# Side-chain changes in a nanobody designed against a DUF600 family protein

The target was a DUF600 family protein from *Anaeromicropila populeti*.

Target sequence: MVKESRLSKFYKDIAEKVDSIIPVEWSQLAVYAEIEEKASVSFYFYSTYDSKIYECYSIPKEFGVSEEEYQSIMEDLLDLNSSMREEFIEEEEKPFTKYVFLLDSKWNYKMEFKYAKDDEESNLERVLLWEWEDFD

Starting nanobody, numbered sequentially like the target: QVQLVESGGGLVQAGGSLRLSCAASGITISDLIMAWYRQDPGKQRALVARIVTNGSAYYDDSVKGRFTISRDNAKNTVHLQMNSLKPEDTAVYYCNAFDFLSQTEYWGQGTQVTVSS

Predicted starting complex, target first:
Amino acid sequence: MVKESRLSKFYKDIAEKVDSIIPVEWSQLAVYAEIEEKASVSFYFYSTYDSKIYECYSIPKEFGVSEEEYQSIMEDLLDLNSSMREEFIEEEEKPFTKYVFLLDSKWNYKMEFKYAKDDEESNLERVLLWEWEDFD
Amino acid sequence: QVQLVESGGGLVQAGGSLRLSCAASGITISDLIMAWYRQDPGKQRALVARIVTNGSAYYDDSVKGRFTISRDNAKNTVHLQMNSLKPEDTAVYYCNAFDFLSQTEYWGQGTQVTVSS
């Protein structure tokens, strides 16, 4: 069984990595990851600077962040995700195949691991609209 | 017992500089998210600057290019270098620490900064 103290260190590292590439004030964000046939990670954030929602891939164009810096952070996130999943395998627990990680600007978080195929687009939209209310 | 003690506040003329310091005791800041907040009368505390454990720093737009947050893990201190001060920078400044692992927040007592025109 994976210890909560080990998982919390991954959550901190994920949170700080995502925060480091967002160059504007944000209030809420959601990280979505898959690690089945191919590994992927993405996130969305609410900018309080202009009251808009941005997808991670727009950061270089919208805010002038270099493509190299952006790619480096996203690769680091993929590495963190792989390392976190390895903890489940080492403890002989069923490893997750997806996760949604919610975070607000006061560092409150919620991690939701998933183990079966879902409609990711529908789930992510509901997470962005619904899960933010649970932080209060 | 955890304490954050601010120092370095005071009265300064517009265009001047101050360096705020926050000394931590009872806790090691190397794994803490450190920040400076300000409070104006009748308002909530507002974030001025934040530095996370990986070294990434964030600044409020009103202070970018004028203020610099830094941490010295060896001395267990956090600093805010305040340059080109303006009268609107007048406020009480608070040191803040957040431990992500325990989800625990700590505050200092505050230090007054007054910038005269």
């Amino acid at each position: 069984m994976v210890k909560e103290s080990r998982l919390s260190k991954f959550y901190k590292d994920i949170a700080e990595k995502v925060d480091s590439i967002i160059p504007v004030e944000w209030s809420q964000l959601a990280v979505y990851a898959e690690i089945e046939e191919k590994a992927s990670v993405s996130f969305y954030f609410y900018s309080t600077y202009d009251s808009k929602i941005y997808e991670c891939y727009s950061i270089p164009k919208e805010f002038g962040v270099s493509e190299e810096e952006y790619q480096s952070i996203m690769e680091d996130l993929l590495d963190l995700n792989s390392s976190m999943r390895e903890e489940f395998i080492e403890e002989e627990e069923k490893p997750f195949t997806k996760y949604v990680f919610l975070l607000d600007s006061k560092w409150n978080y919620k991690m939701e691991f998933k183990y079966a195929k879902d409609d990711e687009e529908s789930n992510l939209e509901r997470v962005l609209l619904w899960e933010w209310e649970d932080f209060d | 017992q955890v304490q954050l003690v601010e120092s370095g506040g005071g009265l300064v003329q517009a265009g001047g500089s101050l360096r705020l310091s926050c000394a931590a005791s009872g806790i090691t800041i190397s794994d803490l998210i450190m920040a400076w907040y300000r409070q104006d009368p009748g308002k909530q505390r507002a974030l001025v600057a934040r530095i996370v454990t990986n070294g990434s720093a964030y600044y409020d737009d009103s202070v970018k290019g004028r203020f610099t947050i830094s941490r010295d893990n060896a001395k267990n201190t956090v600093h805010l270098q305040m340059n080109s001060l303006k009268p609107e920078d007048t406020a009480v400044y608070y040191c803040n620490a957040f431990d992500f692992l325990s989800q625990t927040e700590y505050w200092g007592q505050g230090t007054q900064v007054t910038v005269s025109s």

All structures and outcomes described here were computed, and none comes from a binding experiment.

## Trial 1: L101V

The first change shortened L101, in the binder's CDR3, which lay against S8 and K9 on a target helix. The predicted effect was neutral, and the parent sequence was kept. Valine still touched S8 but left K9, while the binder's neighbouring F100 reached target L103. Leucine's extra length seemed dispensable.

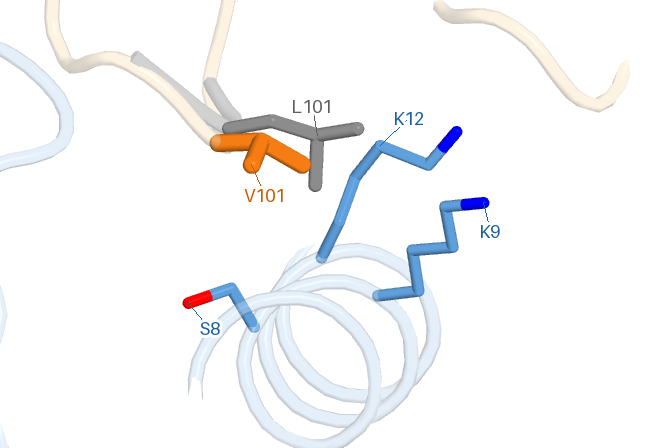
L101V near target S8, K9 and K12, with the old side chain gray, the new one orange and target residues blue. The close-ups each come from a single predicted structure, whose polar contacts are dashed; the text follows the consensus of the predictions, so the two can differ.

## Trial 2: T53L

The binder's T53, in CDR2, rested against the helical target residue E16 and hydrogen-bonded to it through both backbone and side chain. With leucine there, the design came out far behind in the prediction. It could not be placed reliably on the target. Leucine is larger and has no hydroxyl, so it probably could not reproduce threonine's compact polar fit.

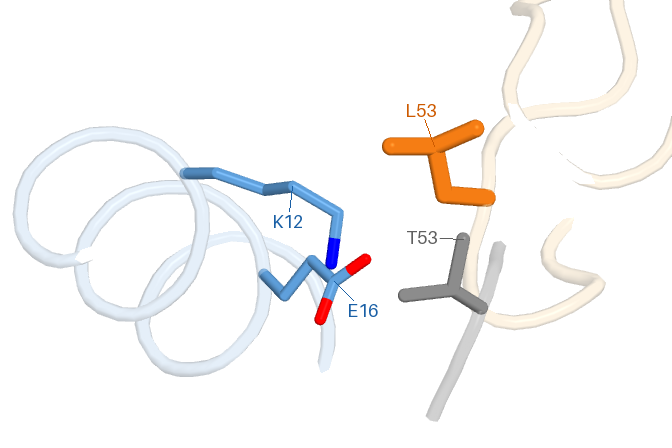
T53L beside target K12 and E16.

## Trial 3: F98L

This change replaced the binder's F98, a CDR3 ring lying against W107 on a target strand. The result was a large predicted loss. No dependable binding arrangement emerged, suggesting that a smaller, branched hydrocarbon could not substitute for a broad aromatic face against the tryptophan.

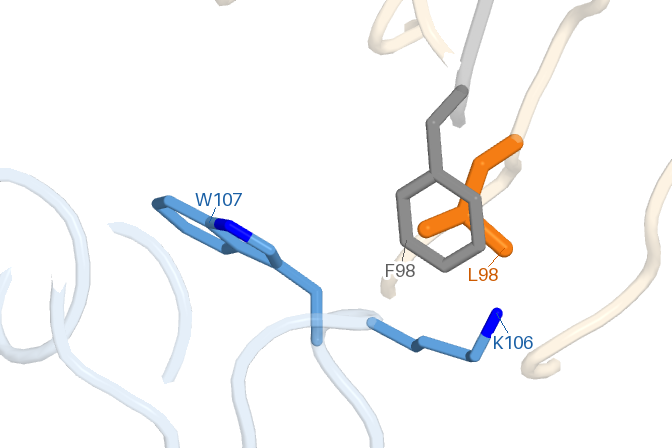
F98L with target K106 and W107.

## Trial 4: I33V

In the binder's CDR1, I33 also touched target W107, and valine shortened it by one carbon. The variant ranked much lower. Its position on the target was uncertain, so any explanation is tentative, but isoleucine's full reach may have been needed to fill the space beside the tryptophan.

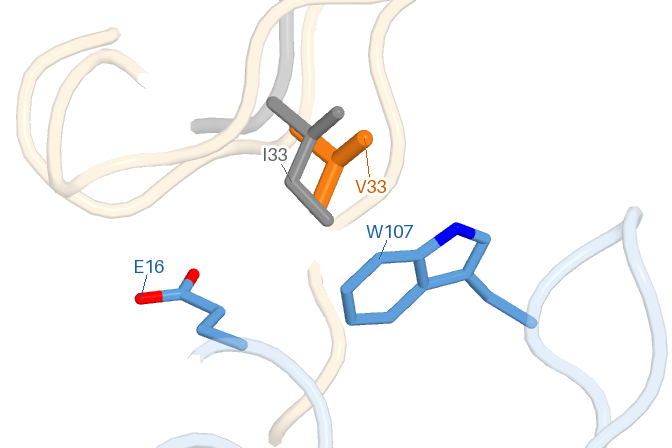
I33V near target E16 and W107.

## Trial 5: L101F

Phenylalanine was tried in place of the binder's L101, next to target S8 and K9. The predicted effect was strongly negative. The complex had no trustworthy geometry. Since valine had been tolerated, the likeliest difficulty was fitting a large, rigid ring against the helix.

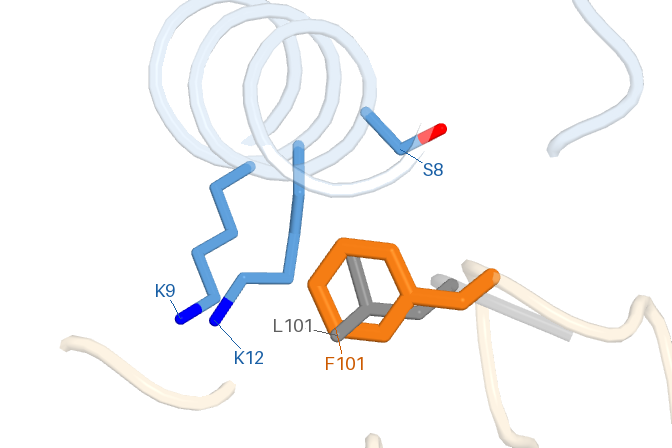
L101F alongside target S8, K9 and K12.

## Trial 6: V52T

The binder's V52, in CDR2, touched both E16 and W107 of the target, and threonine exchanged one of its methyl groups for a hydroxyl. This design came out ahead in the prediction and became the parent sequence.

T52 kept both partners. Elsewhere, binder T53 gained a hydrogen bond to target K12, and the binder's framework residue D60 no longer lay close to the like-charged target E25. T52 itself showed no new hydrogen bond, but a polar residue of valine's shape plausibly suited the boundary between an acid and an aromatic ring.

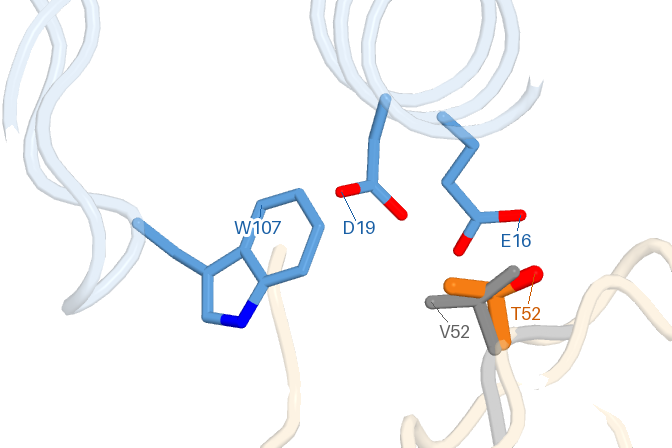
V52T among target E16, D19 and W107.

## Trial 7: R50Y

Tyrosine replaced the binder's R50, a CDR2 residue that formed a salt bridge with target D19 and leaned against W107. A large predicted loss followed. Y50 touched both residues and hydrogen-bonded to D19, although binder L101 lost a contact with target K12. A neutral hydrogen bond was apparently a poor substitute for the charge pair.

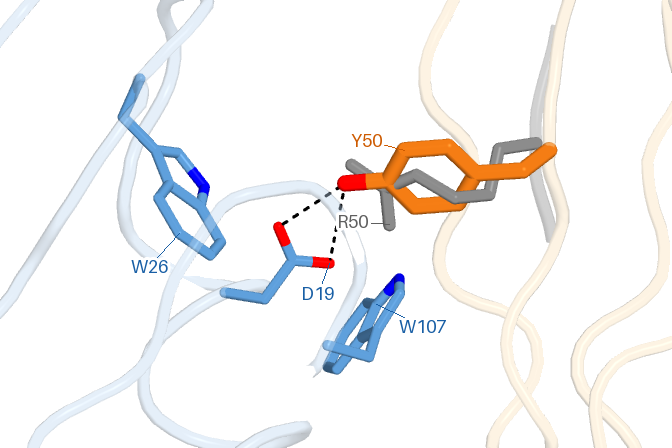
R50Y with target D19, W26 and W107.

## Trial 8: F98H

Histidine was substituted for the binder's F98, the ring against target W107. The design ranked far below the parent sequence. It had no well-defined placement on the target. Taken with the leucine result, this suggested that neither a ring nor hydrophobicity sufficed alone, and that the site preferred phenylalanine's combination of the two.

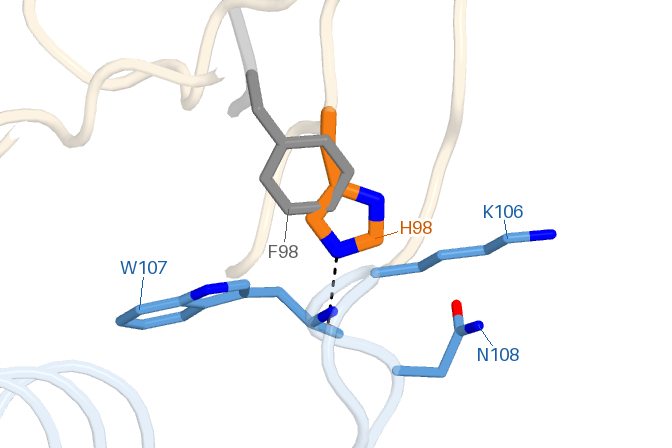
F98H near target K106, W107 and N108.

## Trial 9: R50G

This change removed the side chain of binder R50, which had paired with target D19 and touched W107. The variant fell far behind in the prediction. No credible complex was obtained. Like tyrosine, glycine offered D19 no positive charge, and it may also have left a gap and loosened the binder's strand.

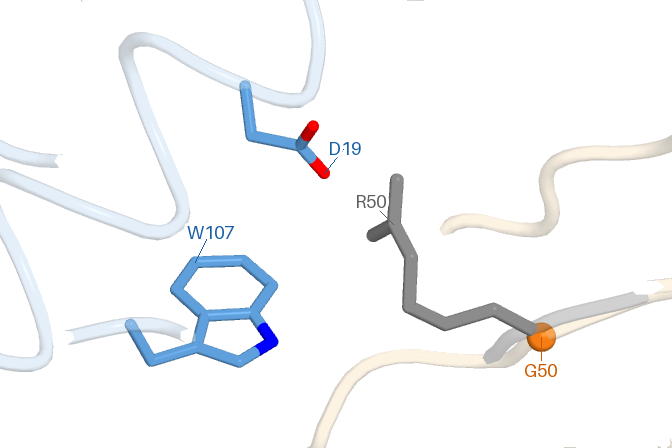
R50G laid onto the earlier design's pose, with target D19 and W107.

## Trial 10: N54L/L101V

Two binder residues changed together. N54, in CDR2, had hydrogen-bonded through its backbone to target E16, while L101 touched S8, K9 and K12 in the parent sequence. The pair gave a predicted gain, and both changes were carried forward.

L54 preserved the backbone bond and added contact with target E16 and K17, plausibly along the hydrocarbon parts of their side chains. V101 retained S8 and K9 but not K12. Binder F100 reached target L103, whereas R50 lost contact with W107. The earlier neutral result for L101V hinted that N54L mattered more, but that test used a different parent sequence, and N54L was never tried alone.

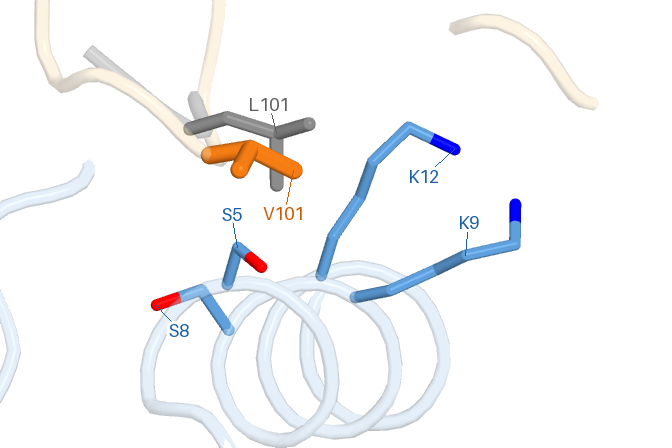
The L101V change of this pair, with target S5, S8, K9 and K12.

## Trial 11: Y58I

Isoleucine replaced the binder's Y58, a CDR2 residue then touching E25 in a target loop. The predicted effect was positive, making this the new parent sequence.

I58 contacted both V24 and E25, so a compact hydrophobic side chain may have fitted the loop better. Other contacts shifted too. Binder D31, in CDR1, formed a salt bridge and a backbone hydrogen bond with target K12, while T53 gave up its bond to that lysine and R50 regained W107. The benefit may therefore have been partly indirect.

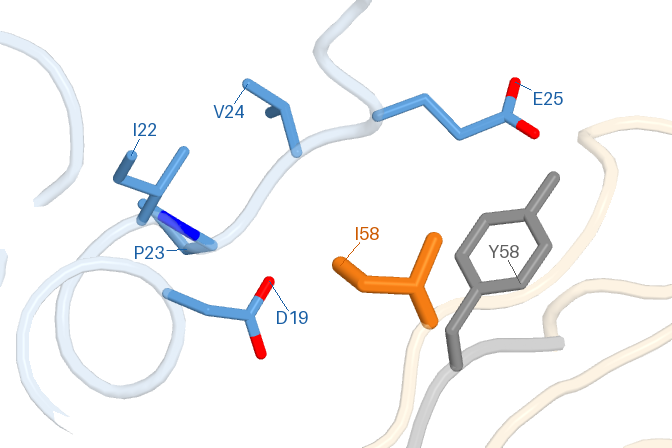
Y58I beside target D19, I22, P23, V24 and E25.

## Trial 12: S56T

This change added a methyl group to the binder's S56, which sat in CDR2 against S20 of the target helix. The design came out level in the prediction, so serine stayed. T56 touched the same residue, and its methyl apparently found nothing further to engage.

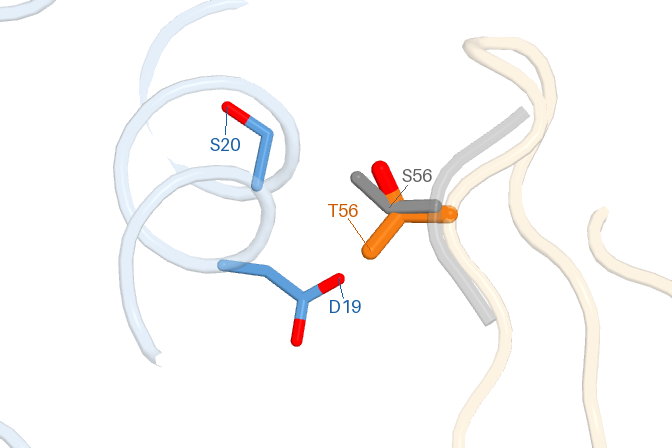
S56T near target D19 and S20.

## Trial 13: T52D

Aspartate was placed at binder position 52, where threonine touched target E16 and W107. The variant ranked much lower than the parent sequence. D52 lost W107 and brought a negative charge close to both E16 and D19. Binder L54 lost its backbone bond and contact with E16, and D31 its backbone bond to K12. Repulsion probably disturbed this region, which had accommodated neutral valine and threonine.

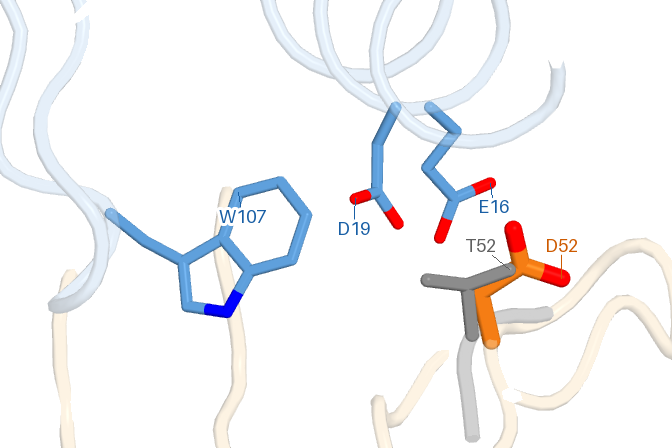
T52D among target E16, D19 and W107.

## Trial 14: T53Q

Glutamine replaced the binder's T53, whose backbone and side chain both bonded to target E16. The predicted loss was large. Q53 hydrogen-bonded to K12 and E16, and binder V101 picked up target K9, but the backbone bonds from positions 53 and 54 to E16 disappeared. As with leucine, a longer side chain seemed incompatible with the loop's close approach to E16, even though this one was polar.

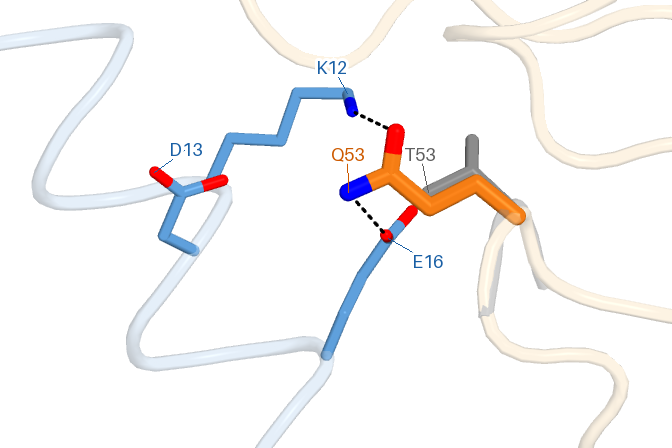
T53Q with target K12, D13 and E16.

## Trial 15: I58L

The binder's I58, lying against target V24 and E25, was exchanged for its isomer leucine. The prediction showed essentially no change, and isoleucine was retained. L58 touched only E25, suggesting that the V24 contact was not essential and that either aliphatic shape suited the loop.

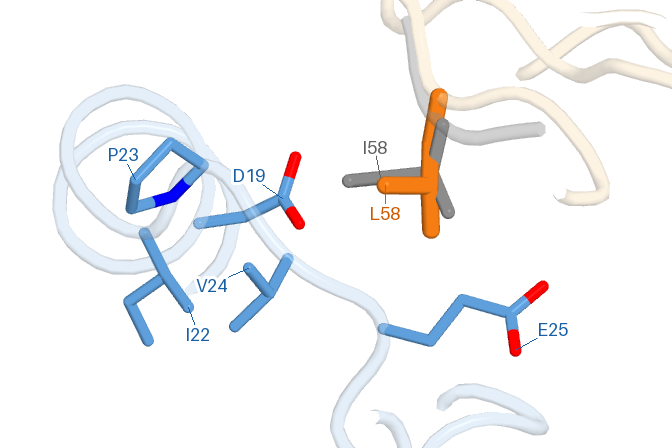
I58L beside target D19, I22, P23, V24 and E25.

## The resulting design and the target's preferences

The best design carried V52T/N54L/Y58I/L101V. It ranked far higher than the starting nanobody, and its interface was predicted with confidence.

Final sequence: QVQLVESGGGLVQAGGSLRLSCAASGITISDLIMAWYRQDPGKQRALVARITTLGSAIYDDSVKGRFTISRDNAKNTVHLQMNSLKPEDTAVYYCNAFDFVSQTEYWGQGTQVTVSS

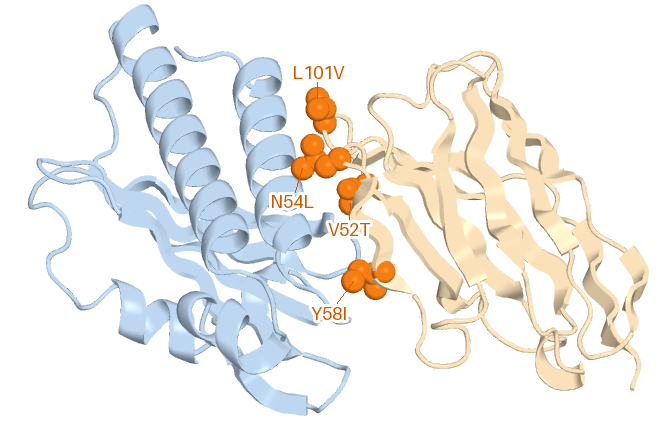
The final complex, with the target pale blue, the binder pale orange and side chains that differ from the start as orange spheres.

The predictions favored a closely fitted hydrophobic cluster around target W107, with isoleucine at binder position 33 and phenylalanine at 98. Binder F100 joined this cluster and spanned the target's helix and strands, and Q103 hydrogen-bonded to the backbone of W107, although neither was varied.

Along the helix, they favored arginine at binder position 50 to pair with target D19, a small neutral residue at 52, preferably threonine, and threonine at 53, where the backbone could join that of 54 in bonding to E16. Leucine at 54 was favored in combination with valine at 101. Binder D31, also never varied, paired with target K12.

The edges allowed more freedom, accepting serine or threonine at binder position 56, isoleucine or leucine at 58, and valine or leucine at 101. The modelled results argued against shrinking the side chains at 33 and 98, removing the positive charge at 50, placing an acid at 52, lengthening 53, or putting a bulky ring at 101.